The target was the sporulation initiation factor Spo0A C-terminal domain-containing protein from Evtepia sp.

Target sequence: MGDRAEQMLRQWGVPPNYVGYAYLLDAADLFRQGVAPSPQLFETIAQRHGKRGFQVRKGMANVAKYLRTTAMGQAWRREQGRLLSHWDVIFLLWGAVGKGQP

Starting nanobody, numbered sequentially along the chain: QVQLVETGGGLVQAGGSLRLSCAASGNISSLYPMGWYRQAPGKQRELVAAINDTGVTIYADSVQGRFTISRDNAKNAVYLQMNSLTPEDTAVYFCNALEIPDLDSDDGYLYWGQGTQVTVSS

Backbone model:
């Protein structure tokens, strides 16, 4: 199972027990289908999990908050001049998998 | 409300270049990523390139090294420089932009332009 999204999350050091880990994998599936990042993303994923959109966003935001303490997040802060947000995580994931290939 | 207007499409011979422009108009606070998608007849719409507010870029593998995305945050504009064009680049190119109030928000809206035709003749 050569899932590029899961490989990327693991390389970043995202703990698999964060609920946001699963939400980000769901986001990656939507990106592969041609869906662009937007707030609708949270509601779409929420339906799959019996959650509400704000819970999905919060789960992803907690991943971003954790990543701020890692080498990846510190490099982001240094290079981009601001703290890593869940939108940045979404953007990077979208770039890795949103190329229209299975 | 935000409106995206694409310009710069047209007909070009293979090996040639085009520069696409996309400008956002209206009362705009913040656009996070701006990007370009393309869709050829009978094909799925695909990401071409995108750029976030700090200049981090992403590119589809098929255009890496040939296309360059850039943006002007003061004008809320994004540009796509397309070099070494081939007939496989023929498509309608759509600009998009995500408007969000701030980077911690789950509020916002994704805007799409009407598209501009790029035709690359052999």
């Amino acid at each position: 199972m050569g899932d590029r999204a899961e490989q990327m999350l693991r390389q970043w050091g995202v703990p698999p027990n964060y609920v946001g880990y699963a939400y980000l994998l769901d986001a990656a599936d939507l990106f592969r289908q041609g869906v662009a990042p937007s707030p609708q993303l949270f509601e779409t994923i929420a339906q799959r999990h019996g959650k509400r959109g704000f819970q999905v966003r919060k789960g992803m935001a907690n991943v971003a908050k954790y990543l701020r303490t890692t080498a990846m997040g510190q490099a982001w802060r240094r290079e981009q001049g601001r703290l890593l947000s869940h939108w940045d995580v979404i953007f990077l994931l979208w770039g890795a998998v949103g190329k229209g290939q299975p | 409300q935000v409106q995206l207007v694409e310009t710069g499409g047209g007909l070009v011979q293979a090996g040639g270049s085009l520069r696409l422009s996309c400008a956002a108009s209206g009362n705009i606070s913040s656009l996070y990523p701006m990007g370009w998608y393309r869709q050829a007849p009978g094909k799925q719409r695909e990401l071409v390139a995108a750029i976030n507010d700090t200049g981090v870029t992403i590119y589809a593998d098929s255009v890496q090294g040939r296309f360059t995305i850039s943006r002007d945050n003061a004008k809320n504009a994004v540009y796509l420089q397309m070099n070494s064009l081939t007939p496989e680049d023929t498509a309608v190119y759509f600009c998009n932009a995500l408007e969000i109030p701030d980077l911690d928000s789950d509020d916002g809206y994704l805007y799409w332009g009407q598209g501009t035709q790029v035709t690359v003749s052999s």

Every structure and binding effect described here was predicted by computation rather than measured.

## Round 1: N52L+L98I

N52L+L98I reduced predicted target engagement relative to the starting nanobody. In CDR2, leucine rested against target F91 as asparagine had, while in CDR3, isoleucine exchanged target S38 and W87 for P39. Binder D61 also lost its salt bridge to target K99. Only improvements were carried forward, so the starting nanobody remained the working design.

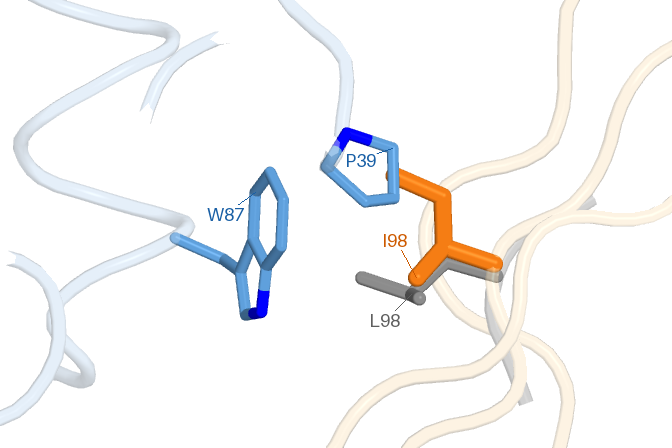
L98I near target P39 and W87, with the old binder overlaid on the new pose (old side chain gray, new orange, target residues blue). Here and below, any dashes link polar atoms that lie close in one sampled model; the discussion ignores those that don't recur across predictions.

## Round 2: L98W

In mutant L98W, predicted binding was greatly diminished. Tryptophan met the same target residues as leucine, S38 and W87, but packing against target G98 and F42 disappeared elsewhere. The bulky ring may have been difficult to accommodate.

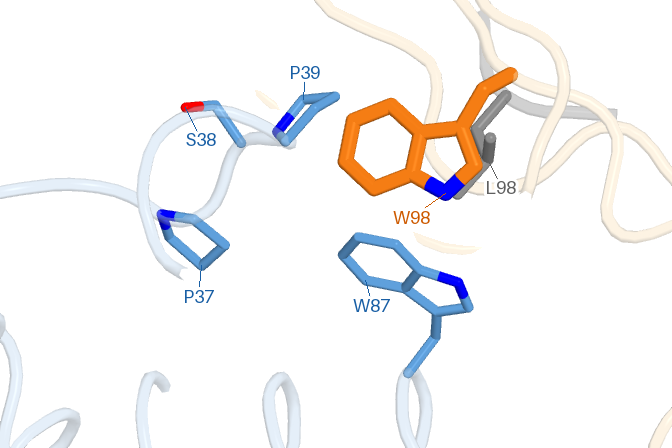
L98W near target P37, S38, P39 and W87, with the old binder overlaid on the new pose.

## Round 3: L103F+G108F

The L103F+G108F variant's modelled grip was far looser than before. In CDR3, L103 had leaned on target R82 and G108 had grazed target P39. The variant could not be placed reliably, leaving no contacts to explain the loss.

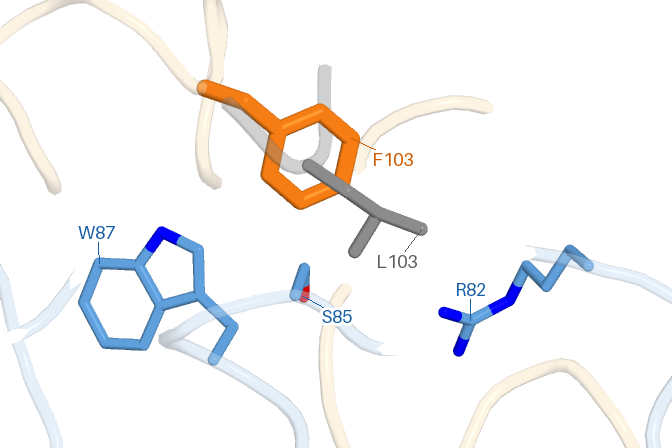
L103F near target R82, S85 and W87, with the variant overlaid on the earlier pose.

## Round 4: Y32R+I58T

Y32R+I58T improved predicted engagement and became the working design. In CDR1, arginine gave up tyrosine's contacts with target W87, D88 and F91 and sat near the likewise positive target R82, which did not explain the gain. In CDR2, threonine traded packing on target F91 and W94 for a hydrogen bond to the target G95 backbone. Neither edit could be credited alone.

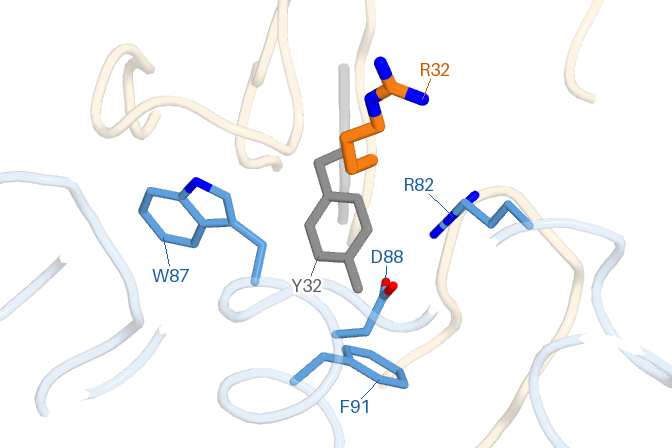
Y32R near target R82, W87, D88 and F91.

## Round 5: R32W

Mutant R32W showed diminished predicted binding. Tryptophan removed the positive charge beside target R82 and lay against target W87 and F91. These apparently favorable changes did not account for the decline.

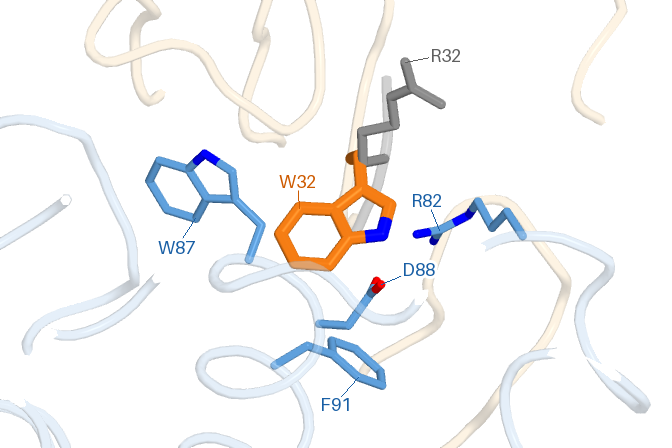
R32W near target R82, W87, D88 and F91.

## Round 6: P33I+N52L

The P33I+N52L variant's computed grip was tighter, and both edits were carried forward. Both positions still touched target F91, and L52 additionally reached target W76. Aliphatic side chains plausibly suited this aromatic patch, although binder Y37 lost its hydrogen bond to target W94.

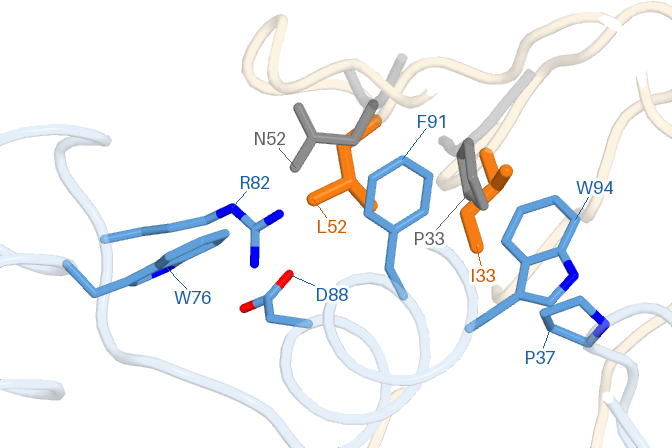
P33I+N52L near target W76, F91 and W94.

## Round 7: I33S

I33S sharply reduced predicted engagement relative to the working design. Serine still contacted target F91, but a small polar side chain presumably covered the ring less effectively than isoleucine.

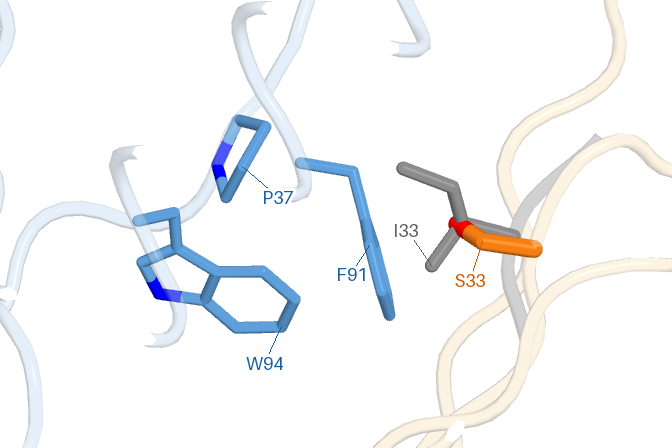
I33S near target P37, F91 and W94.

## Round 8: R32Y+I100W

For mutant R32Y+I100W, computed binding was much diminished. The restored tyrosine hydrogen-bonded to target W87 and D88, while binder position 100 left target W87 for R82. Losing isoleucine's nonpolar contact may have mattered, but the edits were not separated.

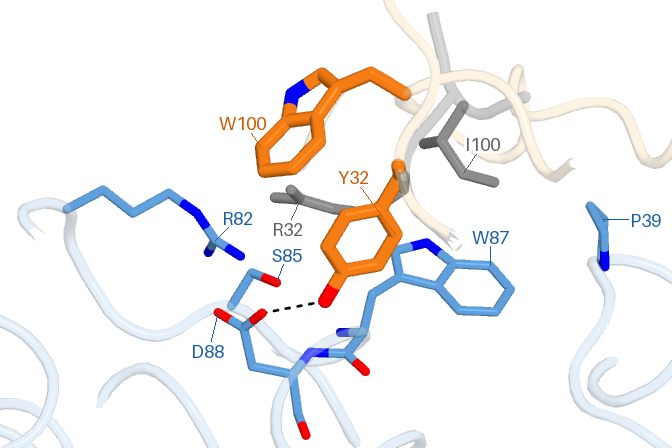
R32Y+I100W near target R82, W87 and D88.

## Round 9: D53S

The D53S variant's predicted grip was looser than before. The CDR2 aspartate had formed a salt bridge with target R82, whereas serine found no stable partner, suggesting that the charge pair contributed.

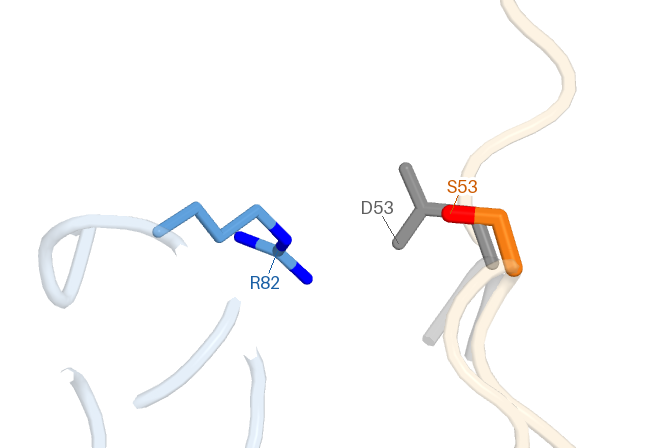
D53S near target R82.

## Round 10: L52E+T58I

L52E+T58I greatly reduced modelled engagement. Glutamate only brushed target W76 and F91, where leucine had packed, consistent with a charge being unsuited to that nonpolar surface. Binder position 58 kept target G95 but exchanged F91 for W94 and K99. The binder also shifted, losing its hydrogen bond to target Q80.

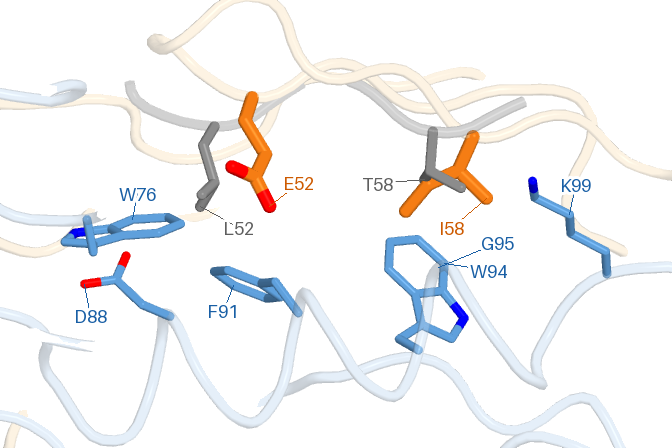
L52E+T58I near target W76, F91, W94, G95 and K99.

## Round 11: L52F+Y109H

In mutant L52F+Y109H, predicted binding fell steeply. Phenylalanine retained target W76 and F91 and added L92, while binder position 109 remained marginal to target P39. The binder changed position, perhaps because the ring demanded more room than leucine.

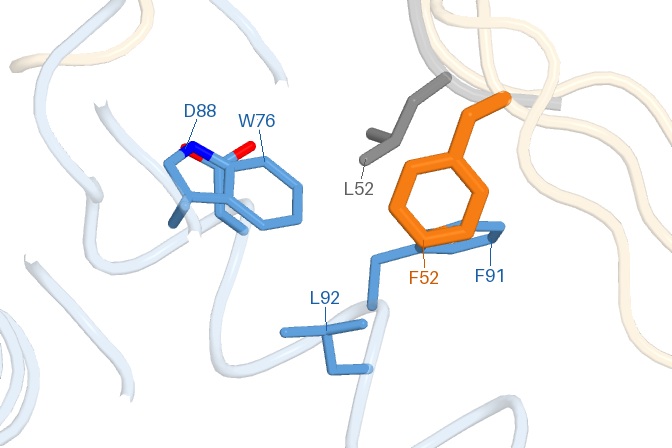
L52F near target W76, D88, F91 and L92.

## Round 12: D53K+Y59R

The D53K+Y59R variant's expected grip was much looser. Lysine forfeited the salt bridge to target R82 and made no lasting contact, while arginine, like tyrosine, scarcely reached target K99. Both edits put positive charge near positive target residues, a plausible further penalty.

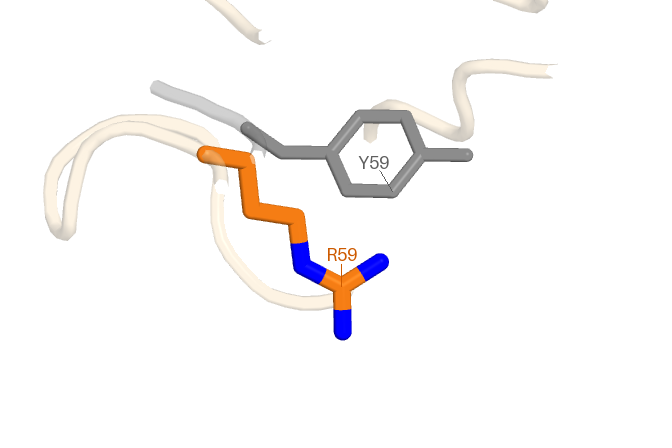
Y59R, with no target residue close enough to be drawn.

## Round 13: I33T+T58Y

I33T+T58Y strongly reduced predicted engagement. Threonine stayed against target F91, although with less nonpolar surface than isoleucine. Tyrosine left target F91 for W94 and hydrogen-bonded to the target G95 backbone. The binder moved as well, and either edit could have been responsible.

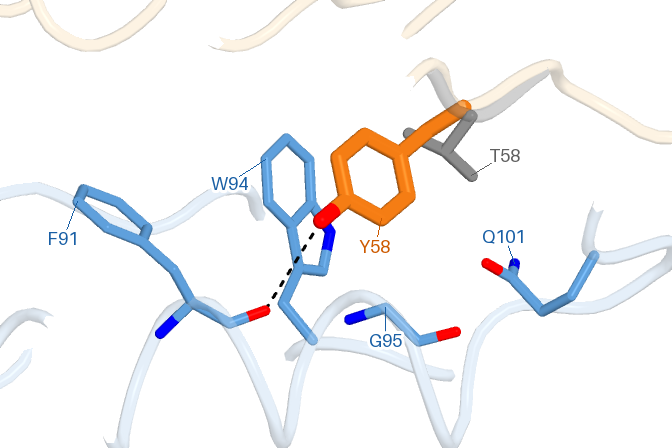
T58Y near target F91, W94, G95 and Q101, with the old binder overlaid on the new pose.

## Round 14: I33A+D106T

Mutant I33A+D106T had severely diminished predicted binding. The edits removed the isoleucine against target F91 and an aspartate that had touched target F54 and paired with target R57. No dependable pose emerged, so the new contacts were unknown.

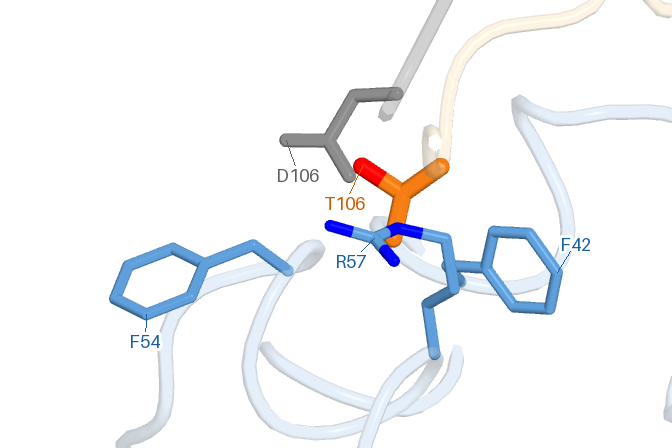
D106T near target F42, F54 and R57, with the variant overlaid on the earlier pose.

## Round 15: I33V+L52I

The I33V+L52I variant's modelled grip was far looser. Valine kept target F91 and isoleucine kept target W76 and F91, but binder R32, A50 and T54 each lost packing. The aromatic patch therefore appeared sensitive to side-chain size or branching.

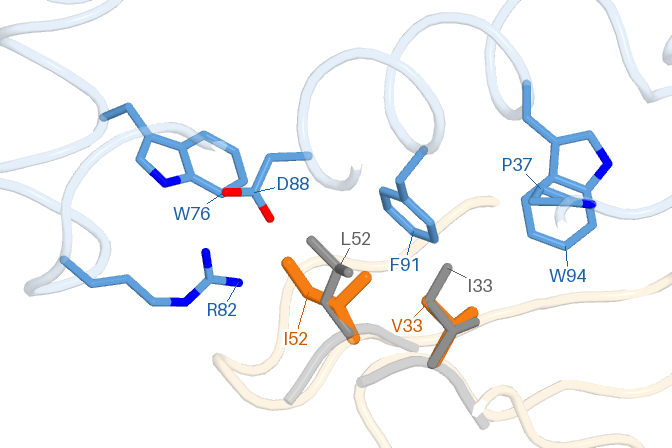
I33V+L52I near target W76, F91 and W94.

## Round 16: L52N

L52N reduced computed engagement relative to the working design. Returning to asparagine preserved contact with target F91 but gave up W76. This reversion isolated leucine's benefit, which probably came from spanning both rings.

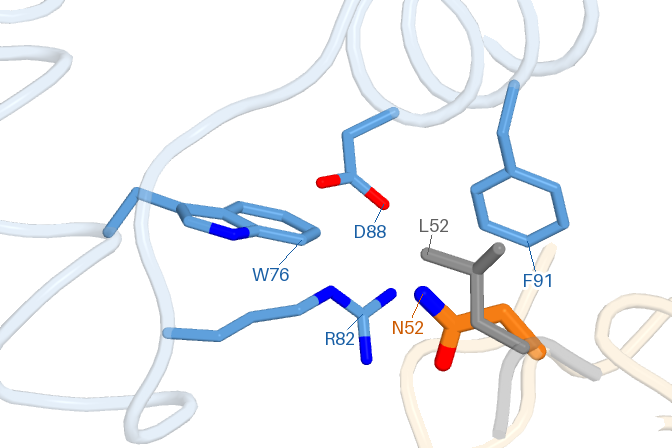
L52N near target W76, R82, D88 and F91.

## Round 17: I33V+S105G

In mutant I33V+S105G, predicted binding was greatly diminished. Valine again stayed on target F91, while glycine lost the backbone hydrogen bond that serine had made to target R57. Poorer packing, a more flexible CDR3, or both may have contributed.

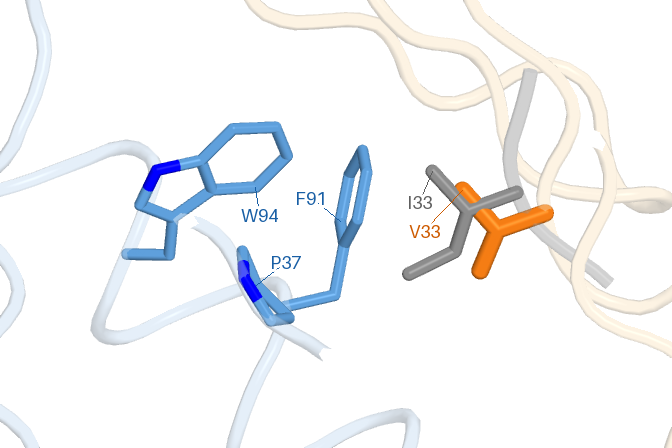
I33V near target P37, F91 and W94.

## Round 18: L98I

The L98I variant's predicted grip was tighter, and the edit was kept. Isoleucine touched target P39 and W87 just as leucine had, so its own contacts did not explain the gain. Elsewhere, binder I33 gained target W87 and binder R32 moved from that residue onto target R82. The contrast with round 1 suggested that the edit's effect depended on the surrounding sequence.

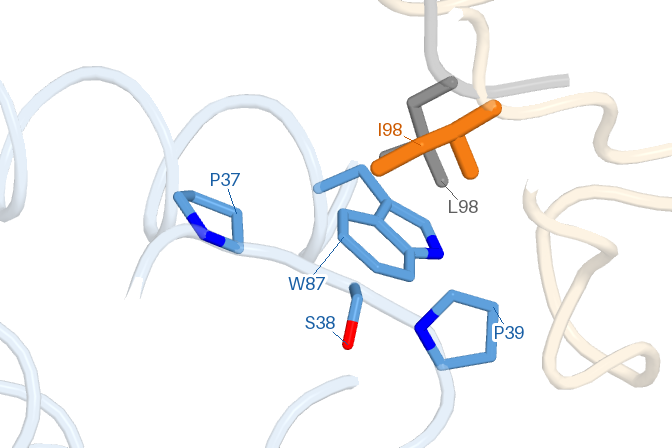
L98I near target P37, S38, P39 and W87.

## The resulting design

The best design overall carried Y32R+P33I+N52L+I58T+L98I. Its interface was modelled with confidence, and its predicted binding was far better than that of the starting nanobody.

Final sequence: QVQLVETGGGLVQAGGSLRLSCAASGNISSLRIMGWYRQAPGKQRELVAAILDTGVTTYADSVQGRFTISRDNAKNAVYLQMNSLTPEDTAVYFCNAIEIPDLDSDDGYLYWGQGTQVTVSS

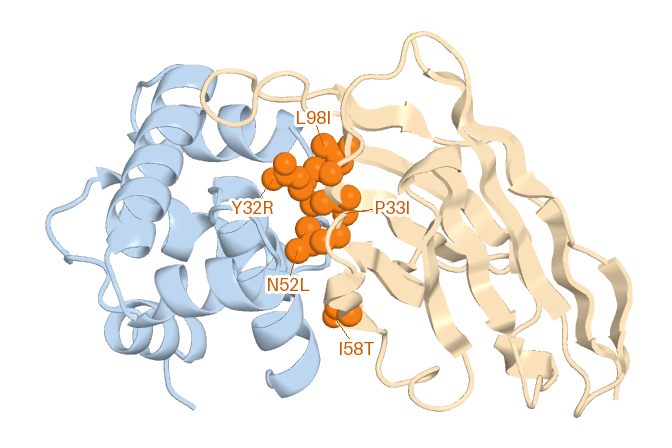
The final complex, with the target pale blue, the binder pale orange and side chains differing from the start as orange spheres.

The predictions favored closely fitted aliphatic side chains against the target's aromatic residues: binder I33 on W87 and F91, L52 across W76 and F91, and I98 and I100 on W87. Binder L47, A50, V56 and T58 completed the cover over target F91 and W94. Around this core they favored an acidic binder residue at 53 facing target R82. The final model also paired binder T54 with target Q80, and binder D104, S105 and D107 with the target's basic R57 and R68. At binder position 32, arginine was preferred to tryptophan for reasons the contacts left unclear.

The predictions argued against serine at binder position 33, asparagine at 52, tryptophan at 98 and loss of the acid at 53. Less directly, paired edits cautioned against other small residues at 33, charge or altered shape at 52, and additional aromatic bulk in CDR3.